# Designing a minibinder against an Amycolatopsis riboflavin kinase

The target is the bifunctional riboflavin kinase/FMN adenylyltransferase from Amycolatopsis.

Target sequence: MVEILGSVTGAVVHGDGRGKDLGFPTANIGFDGSAPIPADGVYAGHVRILALAGPDDRREFPEPLPALVSVGSNVTFDGTHRTVEAYLLDFDQDLYGCVAEVTVELFLRGQVKFASVAELIEQMRRDEDRGREFFASRR

Starting binder: MKYKEKYTYDEFLEVLAKILEKDPELFEEITENPNTKPFSVWDRFSEKQRKEVIDYLLKNGKIEEVD

Predicted structure:
């Protein structure tokens, strides 16, 4: 059963604007924080490319791309700002500059504090396992 | 500089673990800050750490340099 719990649309940006040498297949979405995304957490979802990076970009992305999506919050002097970061599974292309819609479809867990690197890694592995199980159930 | 990538999510996690086990300040930054972005970690690696990751992946055949 497929439910869309929330979505955000925006430009795919770098995390901090540094480099683009060897990168992991992530999409950070710039948006104004008004998107109807529910709680902070990690979700299974999809990334749909709505516009390519520029006039010379001729790639085709006809299907939504499976992803693990991290929704977070930044506390600043102005209040709280939401962040959306997607890791695209089985994907190896750079999406910087594209316009994308990220949908969150299955809540996997809340944001948690980890006591060790091993704990973080094990949780992230479980996130992938649950995400792939979810994507397979939709076929 | 261009690389042909051949790695999986498991290999991403191996890289993340190797770097964070050697850099407790970065680990704390990623896990104790609610605005941390654990997937977009490449931008937070130092130049030395990026070189170590590239060297590791090349040695293990997980990426190939393309010119």
């Amino acid at each position: 059963m497929v439910e869309i719990l929330g979505s955000v649309t925006g430009a795919v940006v770098h995390g901090d604007g540094r480099g683009k040498d060897l990168g992991f297949p992530t999409a950070n979405i710039g948006f104004d924080g008004s998107a109807p995304i529910p709680a902070d957490g990690v979700y299974a979802g999809h990334v749909r490319i709505l516009a390519l990076a520029g006039p010379d970009d001729r790639r085709e992305f006809p299907e939504p791309l499976p992803a693990l999506v991290s929704v977070g919050s930044n506390v600043t002097f102005d209040g709280t700002h939401r962040t959306v970061e997607a890791y695209l599974l089985d994907f190896d292309q750079d999406l910087y500059g594209c316009v994308a819609e990220v949908t969150v479809e299955l809540f996997l867990r809340g944001q948690v504090k980890f006591a060790s690197v091993a704990e973080l890694i094990e949780q992230m592995r479980r996130d992938e396992d649950r995400g792939r199980e979810f994507f397979a159930s939709r076929r | 500089m261009k690389y042909k990538e051949k790695y999986t999510y498991d290999e991403f996690l191996e890289v993340l673990a190797k770097i964070l086990e050697k850099d407790p300040e970065l680990f704390e930054e990623i896990t104790e800050n609610p605005n941390t972005k654990p997937f977009s970690v490449w931008d937070r690696f130092s130049e030395k750490q990026r070189k170590e990751v590239i060297d590791y992946l090349l040695k293990n055949g997980k990426i190939e340099e393309v010119d």

Every structure described here, and every gain, loss or tie in binding, is a computational estimate rather than a measurement.

## The binder's first helix and nearby loops

Applied to the starting binder, our initial working design, Tyr9→His, Phe12→Tyr and Leu20→Tyr are predicted to strongly disfavor binding. All three sit in the first helix. Originally, Tyr9 and Phe12 both rest against the target's Tyr87 and Met124, while Leu20 meets its Val117. The mutant cannot be placed reliably on the target, so its contacts are unknown. More polar rings may suit these largely hydrophobic sites poorly, and none of the substitutions is kept.

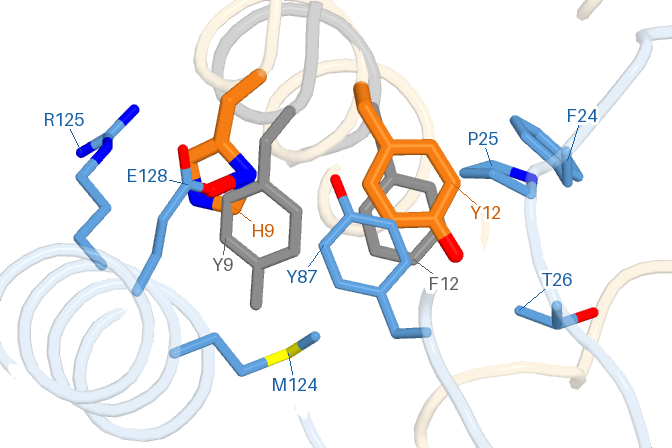
Binder Tyr9→His and Phe12→Tyr near target Phe24, Tyr87 and Met124, with old side chains gray, new ones orange and target residues blue. Here and below, any dashes link polar atoms that lie close in one sampled model; the text follows the consensus of the predictions, so the two can differ.

Tyr7→Val and Pro34→Thr are expected to leave the binder about as potent as the working design. Both are in loops. Valine preserves the contact with target Phe24 but gives up tyrosine's hydrogen bond to the backbone of target Gly23, and position 34 only grazes the target with either side chain. That hydrogen bond therefore seems dispensable in this setting. The working design stays as it is.

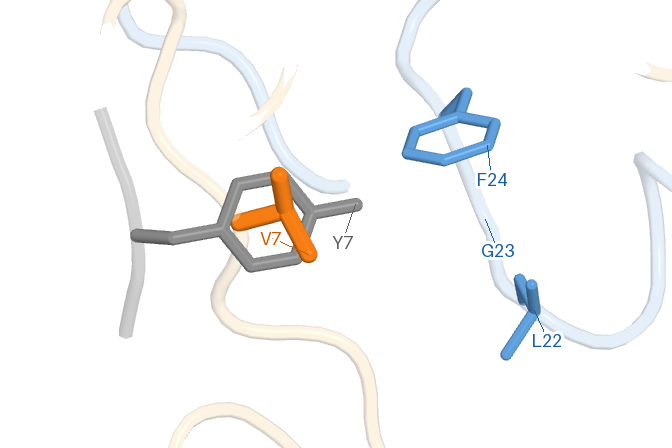
Binder Tyr7→Val beside target Leu22, Gly23 and Phe24.

Relative to the working design, Leu16→Phe and Phe39→Leu make the modelled interaction much weaker. From a binder loop, Phe39 reaches the target's Leu68, Val69, Ser70, Glu85, Tyr87 and Met124. Leucine retains only Leu68 and Tyr87, and the backbone hydrogen bond to Glu85 disappears. In the first helix, Phe16 keeps target Met124 but loses Ile121. Leucine is plausibly too small for the broad site at 39, though the extra bulk at 16 may share the blame. Both are dropped.

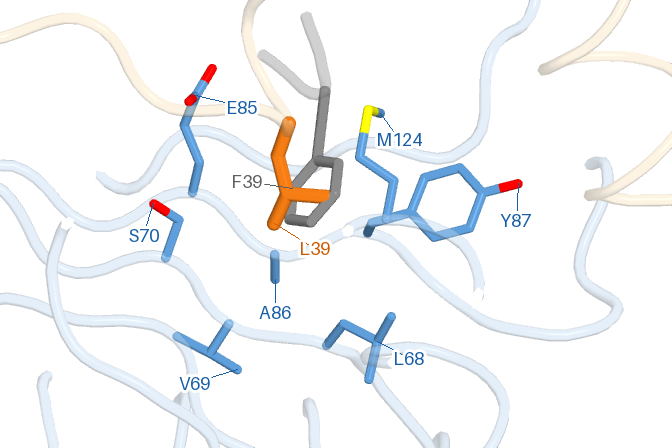
Binder Phe39→Leu among target Leu68, Ser70, Glu85, Tyr87 and Met124.

## The target's helix from Val117 to Glu128

Together, Leu16→Met, Phe27→Asn and Pro38→Gly are computed to disfavor binding heavily, and are set aside. Phe27, in the binder's second helix, normally covers target Phe114, Ala115, Ser116, Val117 and Leu120, where a loop runs into a helix. Small, polar asparagine would struggle to replace that ring, and glycine at 38 should loosen the binder's loop. These remain inferences, since the mutant has no dependable bound structure and also alters the first helix.

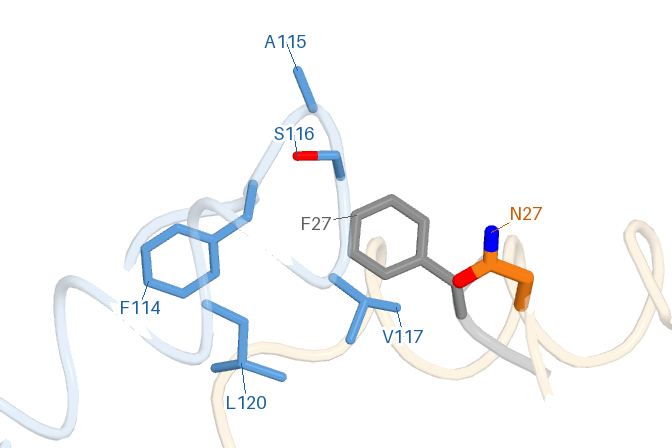
Binder Phe27→Asn beside target Phe114, Ser116, Val117 and Leu120.

Tyr3→Ile and Leu13→Asn are predicted to render the binder far less potent than the working design. In the first strand, Ile3 still contacts target Leu22. The clearer change is in the first helix: Leu13 lies against target Ile121, Met124 and Arg125, whereas Asn13 hardly reaches that surface, and the binder shifts. Asparagine resembles leucine in shape, but its amide is costly to bury without hydrogen-bond partners. Neither substitution goes forward.

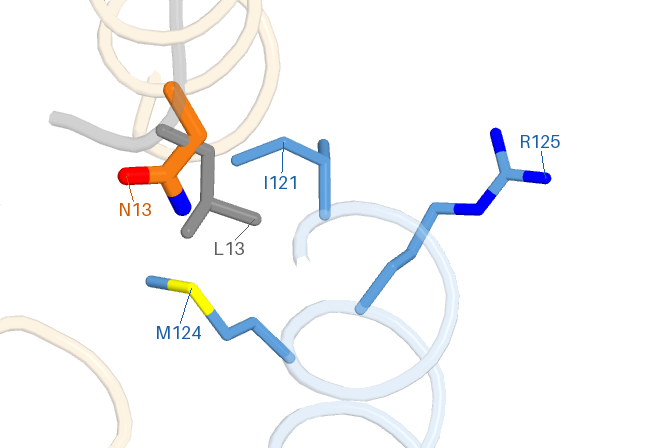
Binder Leu13→Asn facing target Ile121, Met124 and Arg125.

With Ala17→Lys, Phe27→His and Trp42→Tyr, the computed interaction becomes much weaker, so the working design stands. Lys17 trades alanine's contact with target Ile121 for Val117 and Ala118. His27 hydrogen-bonds to the backbone of target Val117 but no longer covers Phe114, Ala115 or Leu120. In the binder's loop, Tyr42 stays against target Leu22 without tryptophan's hydrogen bond to its backbone. The binder also moves, making it hard to separate lost coverage at 27 from possible crowding at 17.

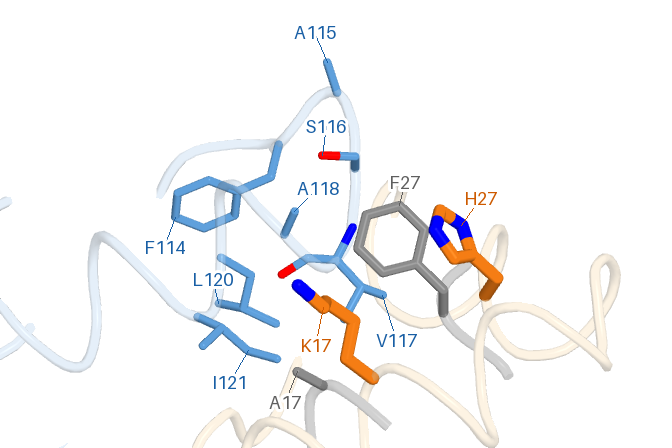
Binder Phe27→His and Ala17→Lys near target Phe114, Val117, Ala118 and Ile121.

Applied to the working design, Leu13→Asp and Glu32→Pro are expected to sharply disfavor binding. No trustworthy placement emerges, so we can reason only from the old contacts. Aspartate would put a charge against the target's hydrophobic Ile121 and Met124, a cost that nearby Arg125 may not repay. Proline removes Glu32's salt bridge to target Lys113 and could distort the binder's second helix. The pair is discarded.

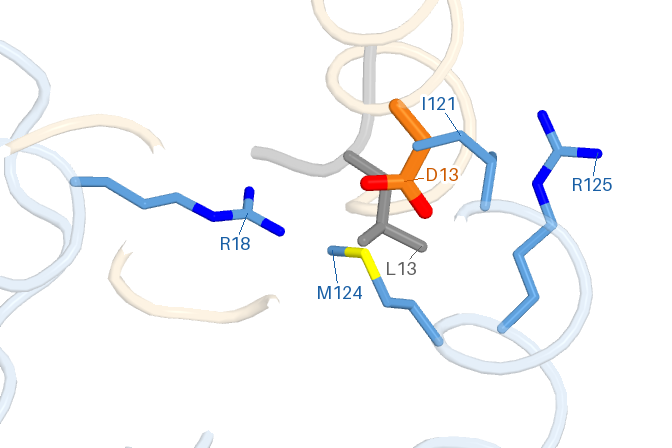
Binder Leu13→Asp near target Ile121, Met124 and Arg125.

## The target's strands and the adjoining helix

Pro38→Gln, Phe39→Trp and Val41→Ile are predicted to render the binder more potent, and this mutant becomes the working design. All three lie in one loop. Where proline made only glancing contact, Gln38 hydrogen-bonds to target Ser70 and leans on Met124. Trp39 keeps the target's Leu68, Glu85, Tyr87 and Met124 and adds Phe24, although it gives up Val69, Ser70 and the backbone hydrogen bond to Glu85. Ile41 switches from target Phe24 to Met124. Larger side chains may fill the space between the target's strands and helix better, but no single substitution can take the credit.

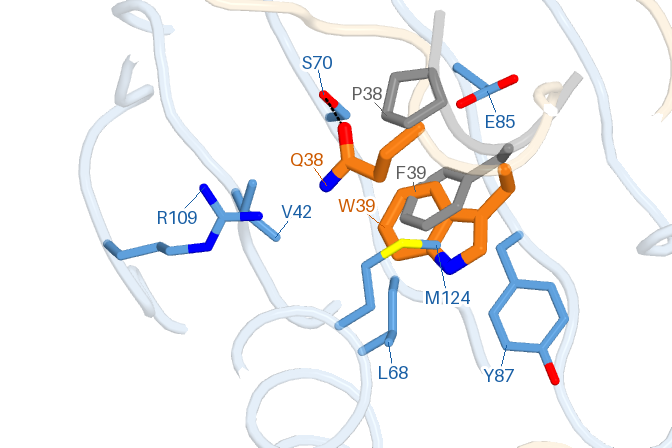
Binder Phe39→Trp and Pro38→Gln among target Leu68, Ser70, Glu85, Tyr87 and Met124.

Relative to this new working design, Glu14→Met and Glu21→Val make the predicted interaction far weaker. Both remove negative charges from the first helix. Glu14 forms a salt bridge with target Arg125, whereas methionine finds no lasting partner; position 21 touches target Val117 either way. The binder shifts, and its Glu5 loses a salt bridge to target Arg18. Lost charge pairing may contribute, and the added hydrophobic surface brings no new contact at either position. Both glutamates stay.

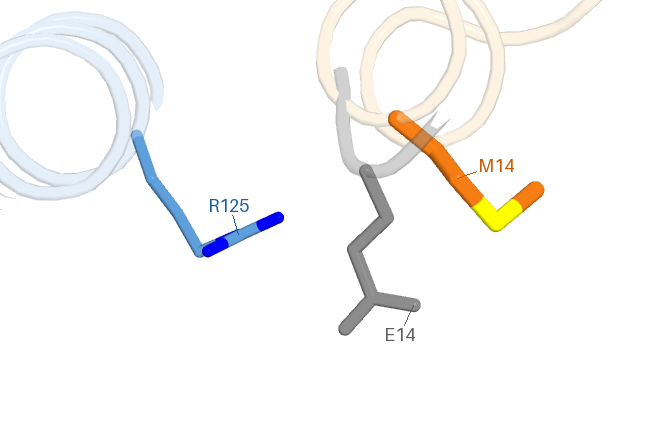
Binder Glu14→Met beside target Arg125.

Leu13→Lys, Gln38→Val and Asp43→Gly are computed to strongly disfavor binding and are not retained. Lys13 gains a salt bridge with target Glu128 and still touches Ile121 and Met124, but loses Phe24 and Arg125. In the binder's loop, Val38 cannot reproduce the hydrogen bond to target Ser70, and Gly43 forfeits one to the backbone of target Gly17. Notice that a new salt bridge need not outweigh the losses around it.

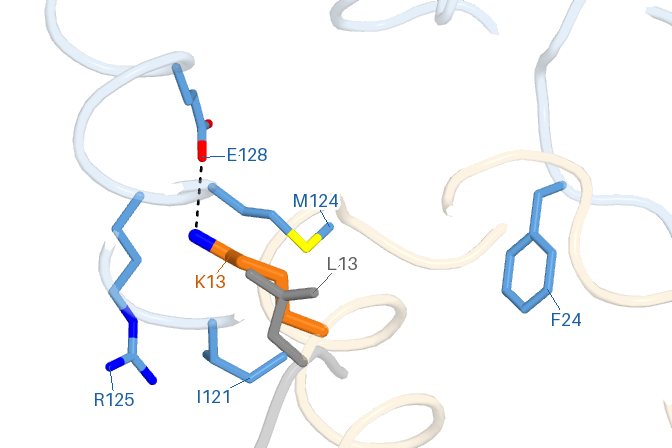
Binder Leu13→Lys near target Phe24, Ile121, Met124 and Glu128.

## The target's loops around Leu22 and Phe114

Phe12→Leu and Phe27→Glu are expected to make the binder much less potent than the working design. Leu12 keeps target Phe24 but loses Gly23. Glu27 holds only target Val117 out of the whole patch that phenylalanine covered, probably because a carboxylate prefers water to this largely nonpolar surface. Binder Thr31 picks up contacts there, including a backbone hydrogen bond with target Phe114, apparently without making up the difference. Neither substitution is kept.

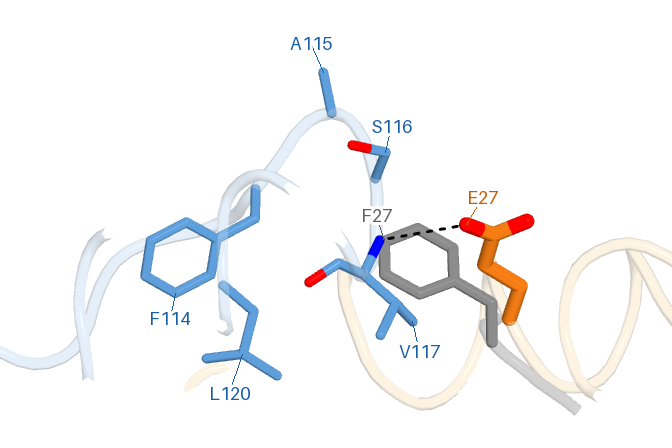
Binder Phe27→Glu facing target Phe114, Val117 and Leu120.

Glu5→Lys and Phe12→Met make the modelled interaction stronger, and both join the working design. In the first strand, Lys5 exchanges the salt bridge with target Arg18 for a hydrogen bond to the backbone of target Asp21, while staying against Leu22. Met12 touches target Gly23 and Phe24 just as phenylalanine did. Elsewhere, binder Tyr7 hydrogen-bonds to the backbone of target Gly23, and the backbones of binder Gln38 and Ser40 bond to target Glu85. Flexible side chains may let the interface settle more closely, though their separate contributions are unknown.

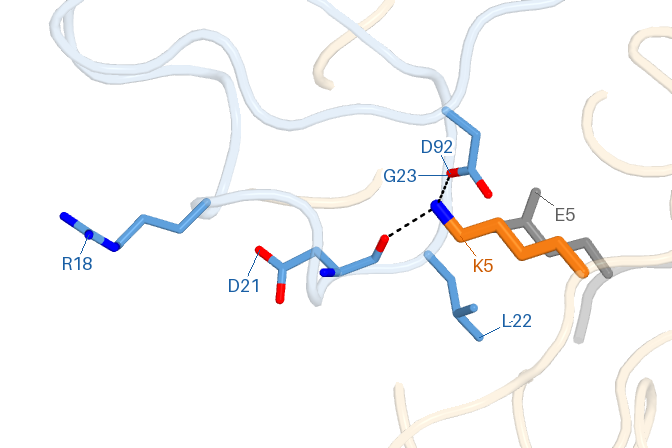
Binder Glu5→Lys near target Arg18, Asp21, Leu22 and Gly23.

Applied to the updated working design, Leu16→Asn and Phe27→Met are predicted to disfavor binding by a wide margin. Leu16 now rests on target Phe24, whereas asparagine merely brushes target Ile121. Met27 keeps the target's Ser116 and Val117 but leaves Phe114, Ala115 and Leu120. This suggests that a hydrophobic chain cannot simply stand in for a flat ring, although the polar residue at 16 could also explain the decline. Both are dropped.

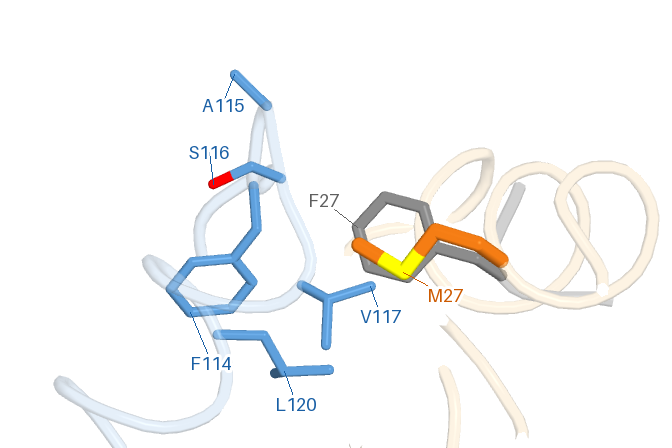
Binder Phe27→Met beside target Phe114, Ser116, Val117 and Leu120.

Tyr9→Phe, Met12→Leu and Phe27→Tyr are computed to leave the binder far less potent, so the working design is unchanged. Without its hydroxyl, position 9 loses the hydrogen bond to the backbone of target Met124, and Leu12 again loses target Gly23. Tyr27 gains hydrogen bonds to the target backbone at Phe114, Ser116 and Val117, yet its close packing shrinks to Ser116 and Val117. The binder shifts as well: substitutions that look conservative can together rearrange an interface.

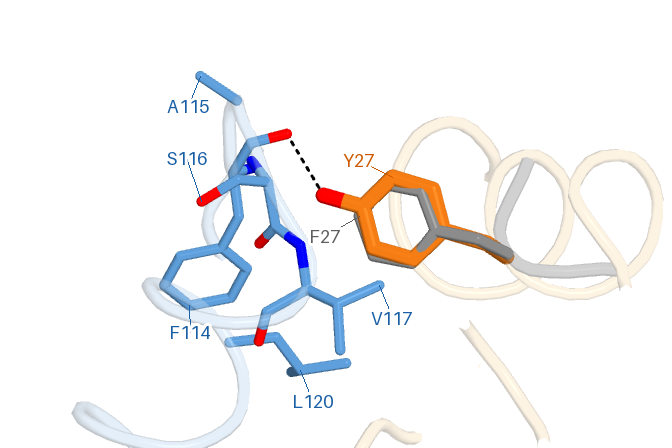
Binder Phe27→Tyr alongside target Phe114, Ser116 and Val117.

Relative to the working design, Glu14→Ser, Phe27→Ile and Lys37→Leu make the predicted interaction weaker. Glu14 has no stable partner in the current complex, and serine adds a hydrogen bond to target Arg125. However, Ile27 reaches only target Val117, and Leu37 in the loop keeps target Glu85 while losing Asn28. Reduced coverage at 27 is again a likely contributor, and the mutant is set aside.

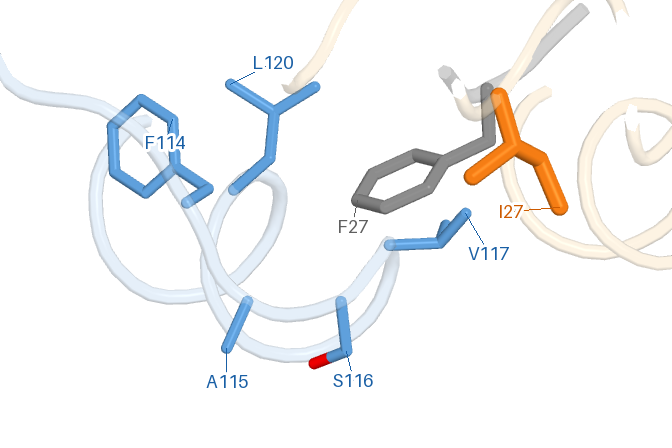
Binder Phe27→Ile near target Phe114, Val117 and Leu120.

## The binder's long loop, helices and strands

Asn35→Ser and Ser40→Tyr are expected to strongly disfavor binding. Asn35 lies along target Gly72, Ser73 and Asn74 and hydrogen-bonds to the Ser73 backbone; the shorter serine only skims this strand. Ser40 bonds to target Glu85 through both backbone and side chain, and tyrosine keeps neither bond. Both replacements carry hydroxyls, so reach and geometry probably matter more here than polarity alone. The working design keeps its loop.

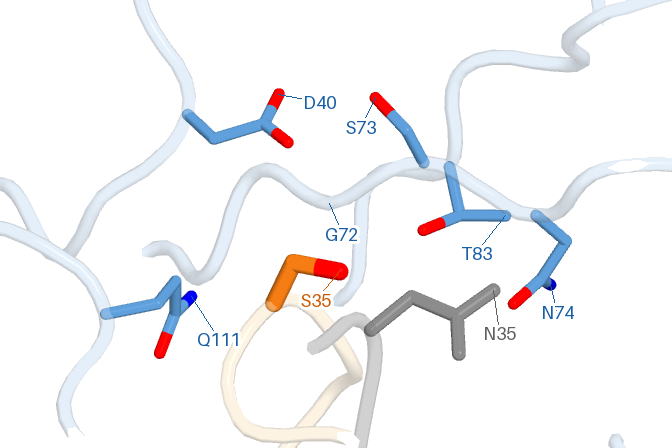
Binder Asn35→Ser beside target Gly72, Ser73 and Asn74.

Ala17→Glu and Ile63→Phe are predicted to render the binder much less potent than the working design. Glu17 keeps target Ile121 and adds Val117, while Phe63, in the second strand, still meets target Leu22. These local contacts do not explain the result. Binder Tyr3 and Lys5 both lose their hold on target Leu22, which hints that added bulk disturbs neighboring residues. Neither substitution is adopted.

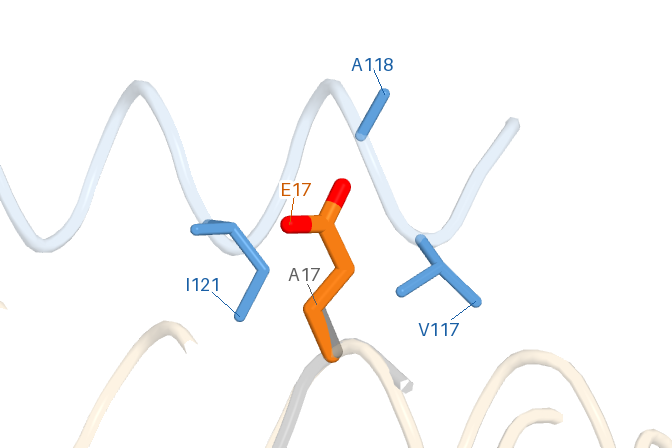
Binder Ala17→Glu facing target Val117, Ala118 and Ile121.

Lys5→Phe, Thr31→Ser and Trp39→Tyr make the computed interaction far weaker than the working design's, and are discarded. Phe5 touches target Leu22 and Gly23 but lacks lysine's hydrogen bond to the Asp21 backbone. Position 31, in the second helix, remains marginal to the interface. Tyr39 preserves tryptophan's contacts except for target Phe24. Binder Tyr7 also loses its bond to target Gly23, so a looser hold on this target loop is a plausible cause.

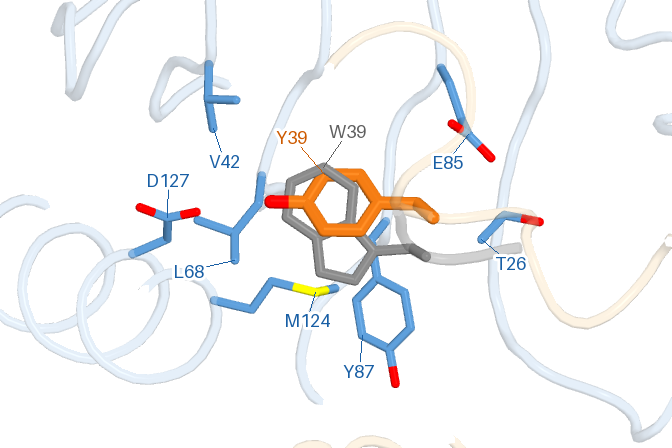
Binder Trp39→Tyr among target Leu68, Glu85, Tyr87 and Met124.

## The whole interface

The best design carries Glu5→Lys, Phe12→Met, Pro38→Gln, Phe39→Trp and Val41→Ile. It is predicted to bind far better than the starting binder, and its interface is modelled with confidence.

Final binder: MKYKKKYTYDEMLEVLAKILEKDPELFEEITENPNTKQWSIWDRFSEKQRKEVIDYLLKNGKIEEVD

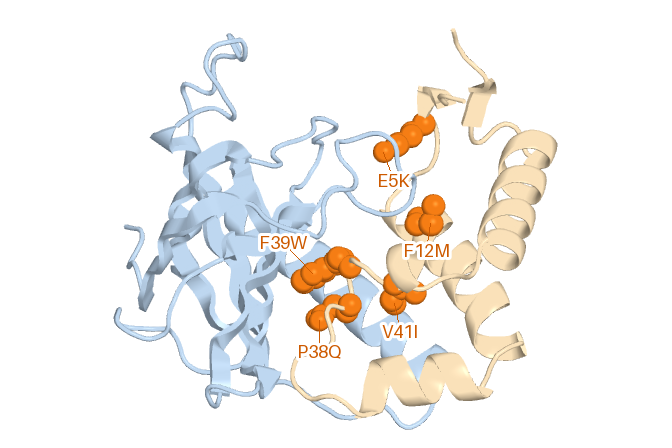
The final complex, with the target pale blue, the binder pale orange and the side chains that differ from the start as orange spheres.

The predictions favor a binder that presents well-fitted hydrophobic side chains to the target's helix and the loop before it. Leu13 spans target Ile121, Met124 and Arg125 and also reaches Phe24, while small Ala17 and Leu20 continue the binder's contact face. Phe27 covers target Phe114 through Val117, plus Leu120. Every mutant that replaces Leu13 or Phe27 fares worse, although each also carries other substitutions.

Against the target's strands, the favored loop has a large aromatic residue at 39, with tryptophan doing best in the company of Gln38 and Ile41. Polar Asn35 and Ser40 supply hydrogen bonds to target Ser73 and Glu85. Around the target's Asp21 to Phe24, the predictions favor the binder's Lys5 and Met12 together, supported by nonpolar contacts from Tyr3, Leu16, Trp42 and Ile63. Binder Tyr9 links this region to the target's helix with its ring and a hydrogen bond to the Met124 backbone.

The same predictions argue against polar or charged residues at binder position 13, long charged residues at 17, smaller side chains at 39, and trading the ring coverage at 27 for extra hydrogen bonds. A new polar contact is best judged alongside the packing it displaces.